The surface this binder covers is part strand and part helix: an exposed strand edge runs beside a hydrophobic helical patch, with charged and polar side chains around the rim. It belongs to an archaeal RelE/ParE family toxin from a type II toxin-antitoxin system, and the binder is a 126-residue nanobody. Every structure here, and every verdict on whether a swap strengthens, weakens or preserves binding, is computed rather than measured.

Target sequence: MRYKVFLDRKALKNLEDIESDISDSIMNRIIKLKDGFLPDLDIKKLKGYSNHYRLRIGKYRVLFQLQKDHVIIIYAILPRKKAYK

Starting nanobody: QVQLVESGGGLVQPGGSLRLSCAASGFIFPNYAMNWVRQPPGKGLEWVSGITGSGRFTTYADSVEGRFTIIRDNDKKMVYLQMTSLKTEDTAVYYCAKDSGYFSFGGYLDGDFDSEGQGTQVTVSS

The predicted pose of the binder on its target:
């Protein structure tokens, strides 16, 4: 099953502000979301939300919403300290 | 006002190559991701490729990955699509498009693009 994966403008700015080696690694993991919630992806559902999840990559968290019609909207890419405010 | 002008299309045999160009004006070009989209005969728009404003990240539809390369030149305000190993299924009008708030990894959202040019025709035929 394939997902349509998008970064909103804020998430894209988060990614572009991260050092290039780290942001490349994050991007390579984000691309795998097109193939779904694969076991090698450290994904957890966020409490208090119906369709919000986080993907852990080192000290960073990729926050995303799973919408209908197999759409994933990434809305933040943040260090652990800021990810759950 | 935003203007996007595509060029470089043509008639080519299967297995051939073309390089499409898009000249942009009327906006702060490096601030926006850019995309190539295409419209095959009698069909709707299909997302092909995207590139971030900085040029650091590129994404491709599964159908073109490994064959097409998106490139931007922020100094010249140009976007290119280098196409190789062309197939008859690649026949379409190709449009350059400025993002409307999302960067795609594979797919098209309704209203995903702010503006588009007149397009350039690519025809792949034996």
């Amino acid at each position: 099953m394939r997902y349509k994966v998008f970064l909103d403008r804020k998430a894209l700015k988060n990614l572009e502000d991260i050092e290039s080696d780290i942001s490349d690694s994050i991007m390579n993991r984000i691309i795998k979301l097109k193939d779904g919630f694969l076991p090698d992806l450290d994904i957890k559902k966020l409490k208090g939300y119906s369709n919000h999840y986080r993907l852990r990559i080192g000290k960073y968290r990729v926050l995303f919403q799973l919408q209908k019609d197999h759409v994933i909207i990434i809305y933040a890419i943040l260090p652990r300290k800021k990810a759950y405010k | 006002q935003v203007q996007l002008v595509e060029s470089g299309g043509g008639l080519v045999q299967p297995g051939g190559s073309l390089r499409l160009s898009c000249a942009a004006s009327g906006f702060i070009f490096p601030n926006y991701a850019m995309n190539w989209v295409r419209q095959p005969p009698g069909k709707g728009l299909e997302w092909v490729s995207g590139i971030t404003g900085s040029g650091r990240f590129t994404t491709y539809a599964d159908s073109v990955e490994g064959r097409f390369t998106i490139i931007r030149d922020n100094d010249k305000k140009m976007v290119y699509l280098q196409m190789t190993s062309l197939k008859t299924e690649d026949t379409a009008v190709y449009y350059c498009a400025k993002d409307s708030g999302y960067f795609s990894f594979g797919g098209y959202l309704d209203g995903d693009f702010d503006s588009e040019g007149q397009g350039t025709q690519v025809t792949v035929s034996s």

Numbering runs sequentially along each chain, not by an antibody scheme. In the starting model, the nanobody's second hypervariable loop, CDR2, lies against the target's helices, while its third, CDR3, follows the strand around target Val5 and Leu7. Each trial alters the best design so far, called the current lead.

Swap in Phe103→Val, in CDR3, and the starting nanobody ends up a far weaker predicted binder. Phe103 makes a backbone-to-backbone hydrogen bond with target Leu7, whereas the valine variant cannot be placed reliably on the target. Valine has the same backbone groups, so the larger side chain may help hold the loop in position.

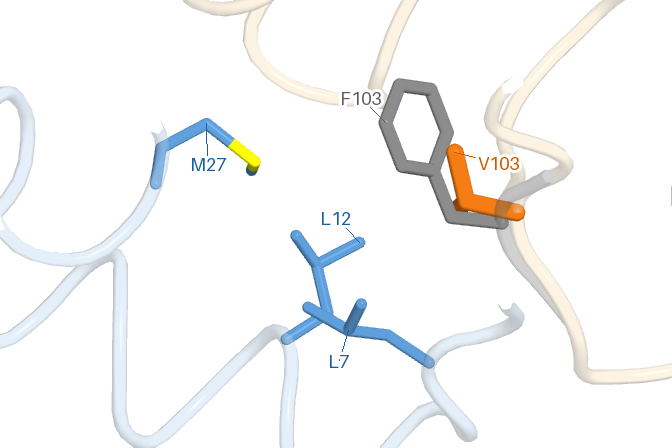
Close-up of Phe103→Val with target Leu7, Leu12 and Met27, showing the old side chain in gray, the new one in orange and the target's residues in blue. These views use one predicted model apiece and draw its polar contacts as dashes; only those that persist from model to model count as bonds in the text.

The modelled interaction of a variant carrying Tyr102→Asn and Gly107→Tyr loses a great deal of strength against the current lead. Tyr102 rests against target Phe6, Asp8 and Ile73, while asparagine only grazes Asp8. The new Tyr107 hydrogen-bonds to target Lys34, but CDR3's contacts shift, and binder Asp99 loses its salt bridge to target Arg9. The missing ring at 102 is a plausible cause, though either swap could contribute.

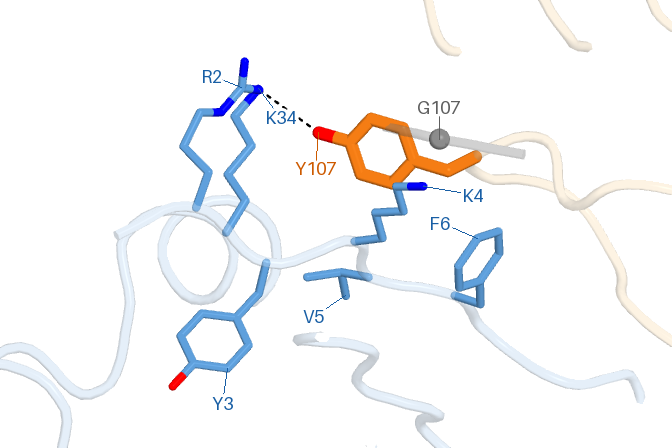
Gly107→Tyr with target Arg2 through Phe6 and Lys34.

With Arg56→Asn in place in CDR2, predicted binding is weaker than for the current lead. Arginine lies against target Ser20 and hydrogen-bonds to target Ser23 and the Glu16 backbone. Asparagine keeps no lasting contact, probably because it is too short to reach.

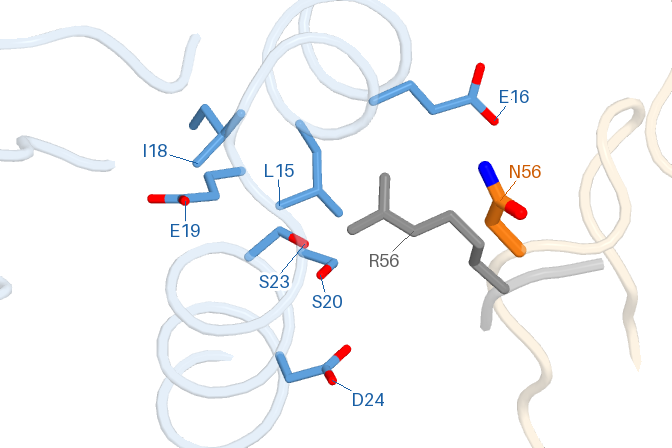
Arg56→Asn with target residues including Glu16, Ser20 and Ser23.

Here is what Leu109→Gly does to this binder: it lowers the computed affinity. This CDR3 leucine covers target Phe6, whereas glycine merely brushes target Lys4. Removing the side chain probably costs useful hydrophobic burial.

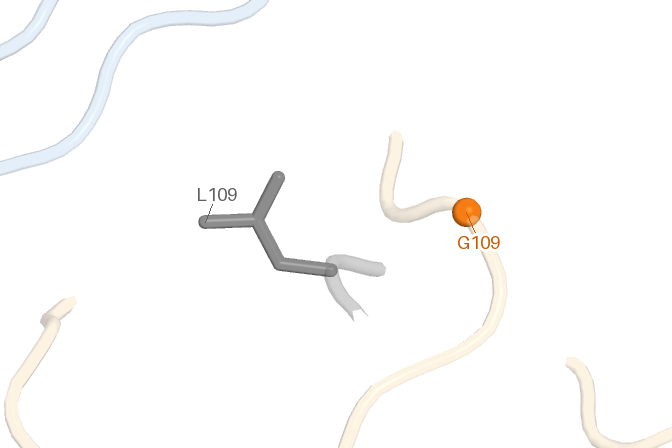
Leu109→Gly, with the old binder laid onto the new pose.

Swapped into the current lead, Ser54→Gly impairs predicted binding. The serine, in CDR2, hydrogen-bonds to target Glu16, and glycine, lacking a hydroxyl, hardly meets that residue. The backbone bond from binder Phe105 to target Lys34 also disappears.

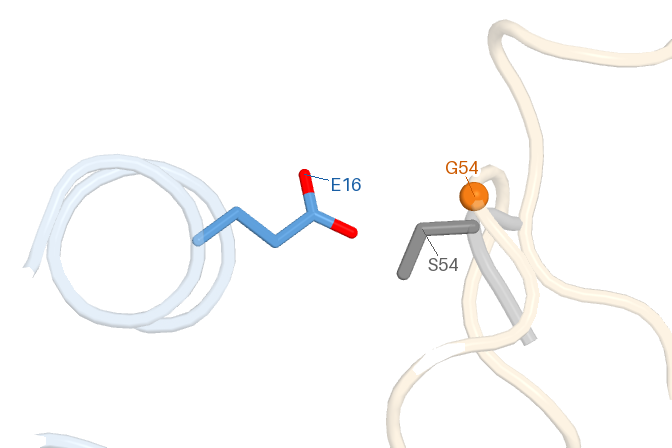
Ser54→Gly with target Glu16.

Swap in Gly101→Trp and the nanobody is expected to bind far more weakly. Gly101 pairs its backbone with that of target Arg9, but with tryptophan no dependable bound arrangement emerges. This part of CDR3 may need glycine's small size or its unusual backbone freedom.

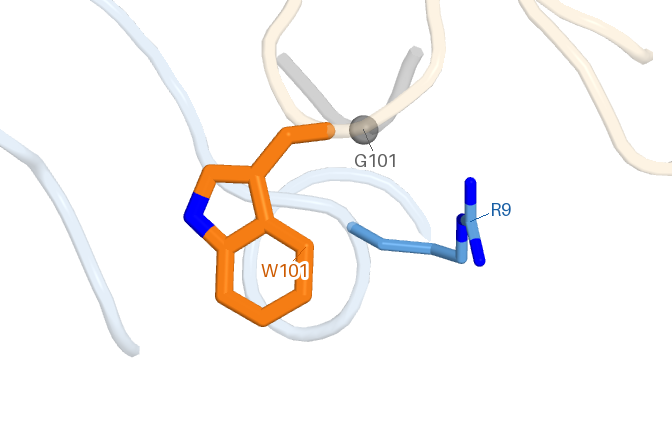
Gly101→Trp with target Arg9.

The interaction made by the Thr52→Ser and Asp112→Asn variant gains predicted strength, and both swaps are carried forward. Serine keeps threonine's contact with target Leu12, and Asn112 skims target Phe6 where aspartate had no stable partner. Binder Phe103 now also reaches Leu12, while binder Phe105 loses its bond to target Lys34. Dropping a methyl group may let the loops settle closer, or removing a charge may help, but the trial cannot separate the two.

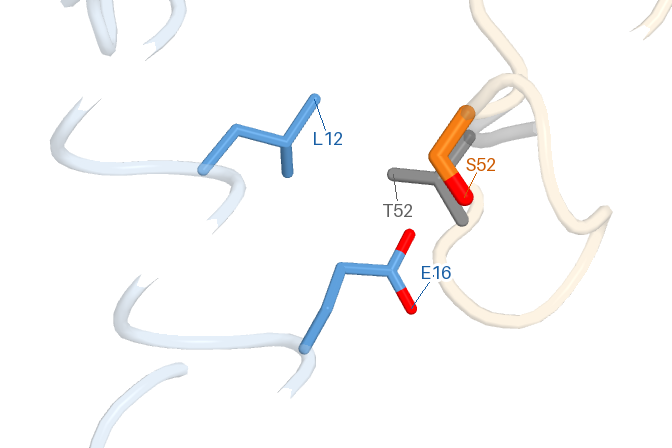
Thr52→Ser with target Leu12 and Glu16.

With Phe57→Tyr and Leu109→Val in place, modelled binding is far weaker than for the new lead. Phe57, in CDR2, sits against target Leu15, Glu16, Ser23 and Met27. Tyrosine stays on that patch, reaching Leu12 and hydrogen-bonding to Ser23, but binder Arg56 loses its bonds to the target backbone at Glu16 and Ile18. Meanwhile, the shorter Val109 keeps target Phe6 but gives up target Val71, which leucine reaches in this lead. Either disturbance could be responsible.

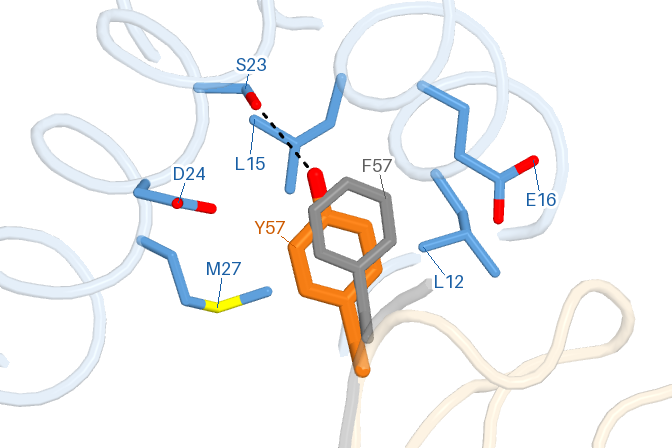
Phe57→Tyr with target residues including Leu15, Glu16, Ser23 and Met27.

What Tyr108→Phe does is raise the predicted affinity, so it joins the current lead. Tyr108, in CDR3, bonds through its backbone to target Lys4, while phenylalanine only lightly contacts target Lys4 and Phe6. The benefit may be indirect: binder Phe103 now nestles against target Leu7, and binder Phe105 regains its bond to target Lys34.

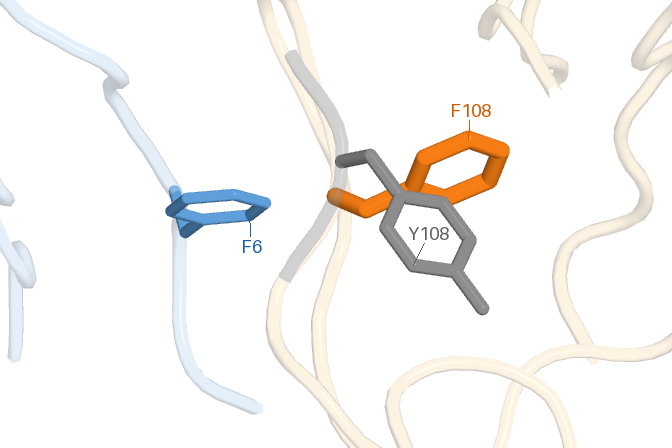
Tyr108→Phe with target Phe6.

Swapped into that lead together, Arg56→Asn and Leu109→Gly severely impair computed binding. Arg56 has a salt bridge to target Glu16 and hydrogen bonds to target Ser23 and the nearby backbone, while Leu109 covers target Phe6 and Val71. Without them, the nanobody finds no convincing position. Each swap was unfavorable alone, and together they presumably loosen both loops.

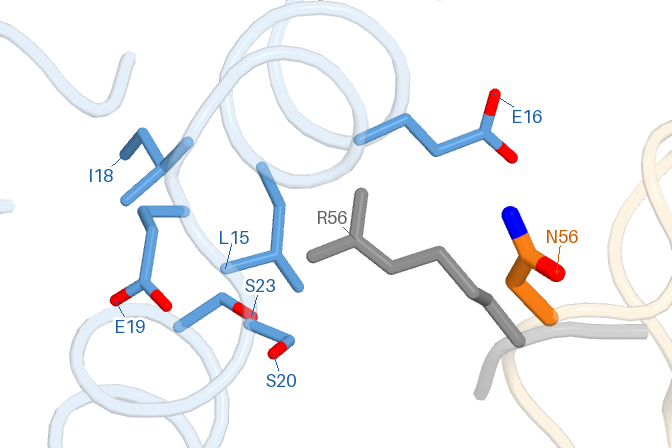
Arg56→Asn with target residues including Glu16, Ile18 and Ser23.

Swap in Tyr102→Arg and the result is a much weaker binder in the prediction. Arginine lies against the same target residues as tyrosine, Phe6, Asp8 and Ile73, although binder Phe103 loses its packing against target Leu7. The contacts hardly explain so large a drop. An aromatic ring may suit this partly hydrophobic spot better than a flexible, charged chain.

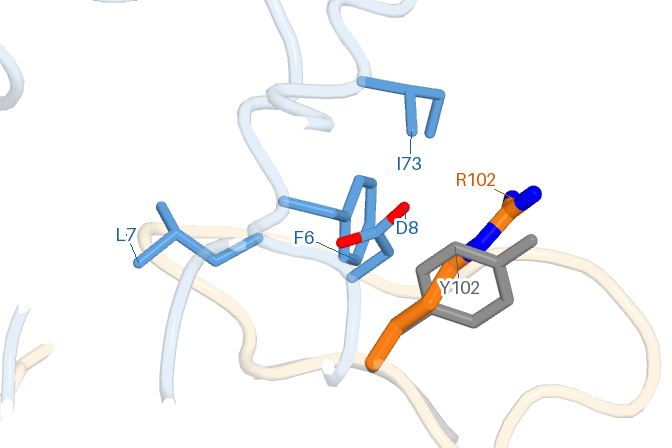
Tyr102→Arg with target Phe6, Leu7, Asp8 and Ile73.

The computed interaction of the Ser54→Arg variant loses strength against the current lead. Serine's side-chain bond to target Glu16 gives way to packing and backbone-mediated bonds with that residue, plus a salt bridge to target Asp17. Neighboring CDR2 residues gain contacts too, but binder Asp62 loses its salt bridge to target Lys34, and binder Phe103 its packing against target Leu7. Accommodating arginine may therefore strain the wider interface.

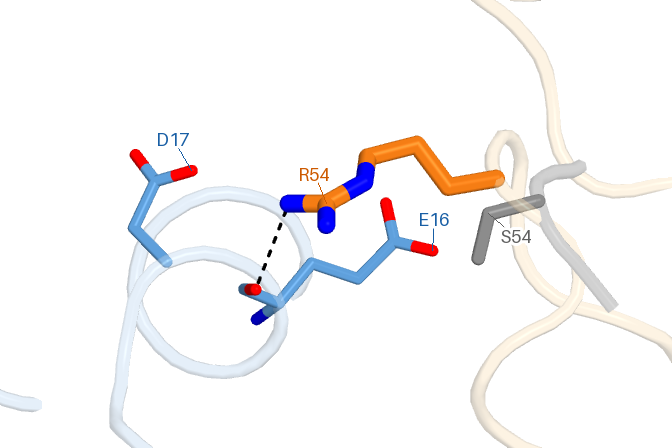
Ser54→Arg with target Glu16 and Asp17.

With Ser54→Val in place, binding is predicted to be weaker than for the current lead. Valine cannot replace the hydrogen bond to target Glu16 and makes no persistent contact, and binder Phe103 again loses its packing against target Leu7. Taken with glycine and arginine, this suggests that the position suits a small hydrogen-bonding side chain.

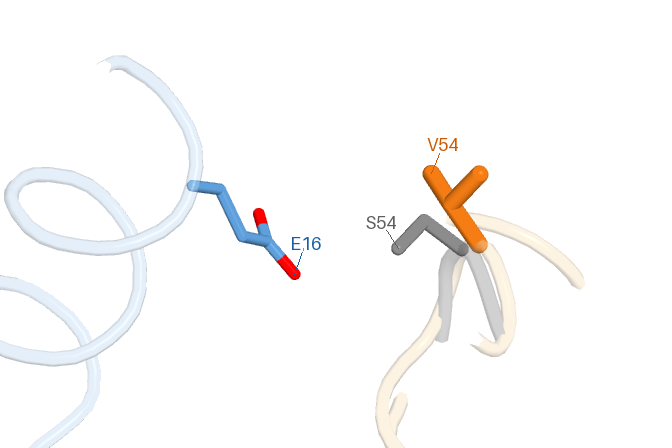
Ser54→Val with target Glu16.

Here is what Phe105→Leu does: it raises the modelled affinity, and the variant becomes the current lead. Leucine keeps the backbone pairing with target Val5 and occupies the same pocket of target Val5, Leu7, Met27, Ile30 and Ile31. The bond to target Lys34 goes, but binder Gly106 gains a backbone bond to Val5, and binder Arg56 meets target Ser20. A smaller hydrophobic side chain may let CDR3 lie closer along the strand.

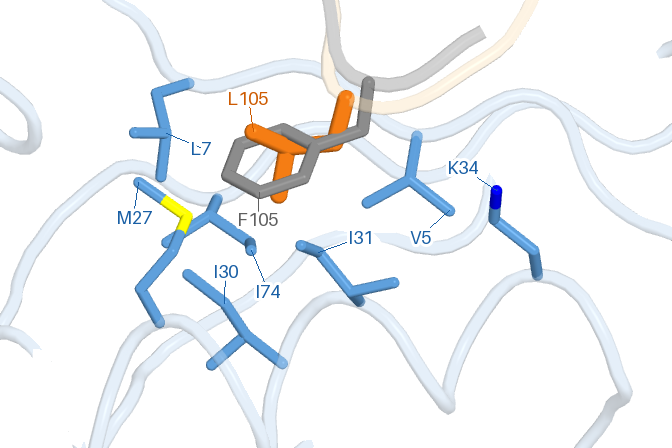
Phe105→Leu with target residues including Val5, Leu7, Met27, Ile30 and Ile31.

Swapped into this lead, Leu109→Tyr impairs predicted binding. Leucine here rests on target Phe6, and tyrosine adds target Val71, Ile73 and a hydrogen bond to Gln67, while binder Tyr32 loses contact with target Arg9. The contacts offer no clear explanation, a reminder that touching more of the target need not mean fitting it better.

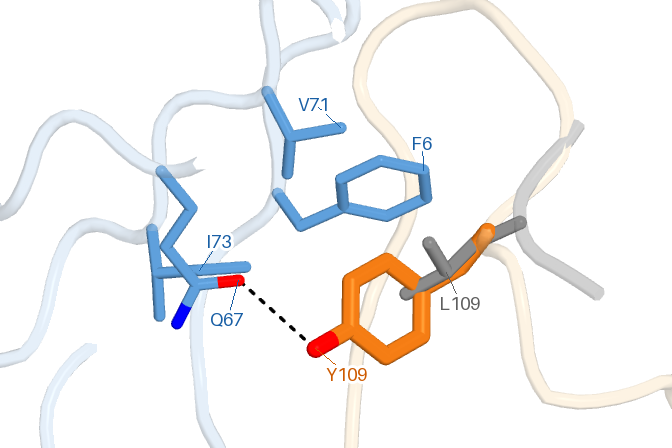
Leu109→Tyr with target Phe6, Gln67, Val71 and Ile73.

Swap in Gly101→Asn and Leu105→His and the nanobody ends up a far weaker predicted binder. Asn101 makes a backbone bond to target Arg9, which glycine only brushes in this lead. His105 keeps target Val5 and Ile31 but loses Leu7, Met27 and Ile30, and binder Gly106 and Phe108 lose their backbone bonds to the strand. A polar ring in a hydrophobic pocket is a likely cause, although its effect is not isolated.

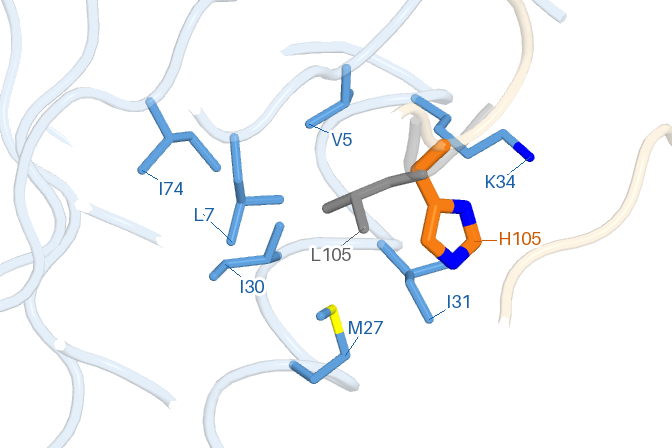
Leu105→His with target residues including Val5, Leu7, Met27, Ile30 and Ile31.

The best design overall carries Thr52→Ser, Phe105→Leu, Tyr108→Phe and Asp112→Asn. Its interface is modelled with confidence, and it is predicted to bind far better than the starting nanobody.

Final sequence: QVQLVESGGGLVQPGGSLRLSCAASGFIFPNYAMNWVRQPPGKGLEWVSGISGSGRFTTYADSVEGRFTIIRDNDKKMVYLQMTSLKTEDTAVYYCAKDSGYFSLGGFLDGNFDSEGQGTQVTVSS

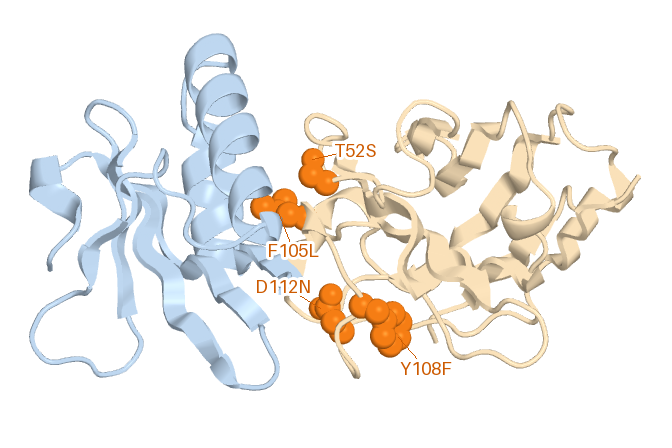
The whole final complex, with the target in pale blue, the binder in pale orange and the side chains that differ from the start as orange spheres.

Against this target, the predictions favor a CDR3 that pairs its backbone with the strand at target Val5 and Leu7, using binder positions 103, 105 and 106. Around that pairing, they prefer leucine at binder 105 in the hydrophobic pocket, aromatic rings at 102 and 103, glycine at 101, phenylalanine over tyrosine at 108, and leucine at 109 covering target Phe6. On the helical side, they favor binder Ser54 for target Glu16, the long reach of binder Arg56, and keeping binder Phe57 against target Leu15 and Met27. Binder Ser52 and Asn112 are supported only as a pair. At the rim, binder Asp99 forms a salt bridge with target Arg9, as binder Asp62 does with target Arg2 and Lys34, though neither aspartate was varied.

In the binder, the predictions discourage bulk at 101, shortening 56 or 103, replacing the serine at 54 or the ring at 102, stripping or enlarging 109 and, less certainly, putting a polar side chain at 105. They favor modest changes that preserve the strand pairing and hydrophobic packing over new local contacts that come with losses elsewhere.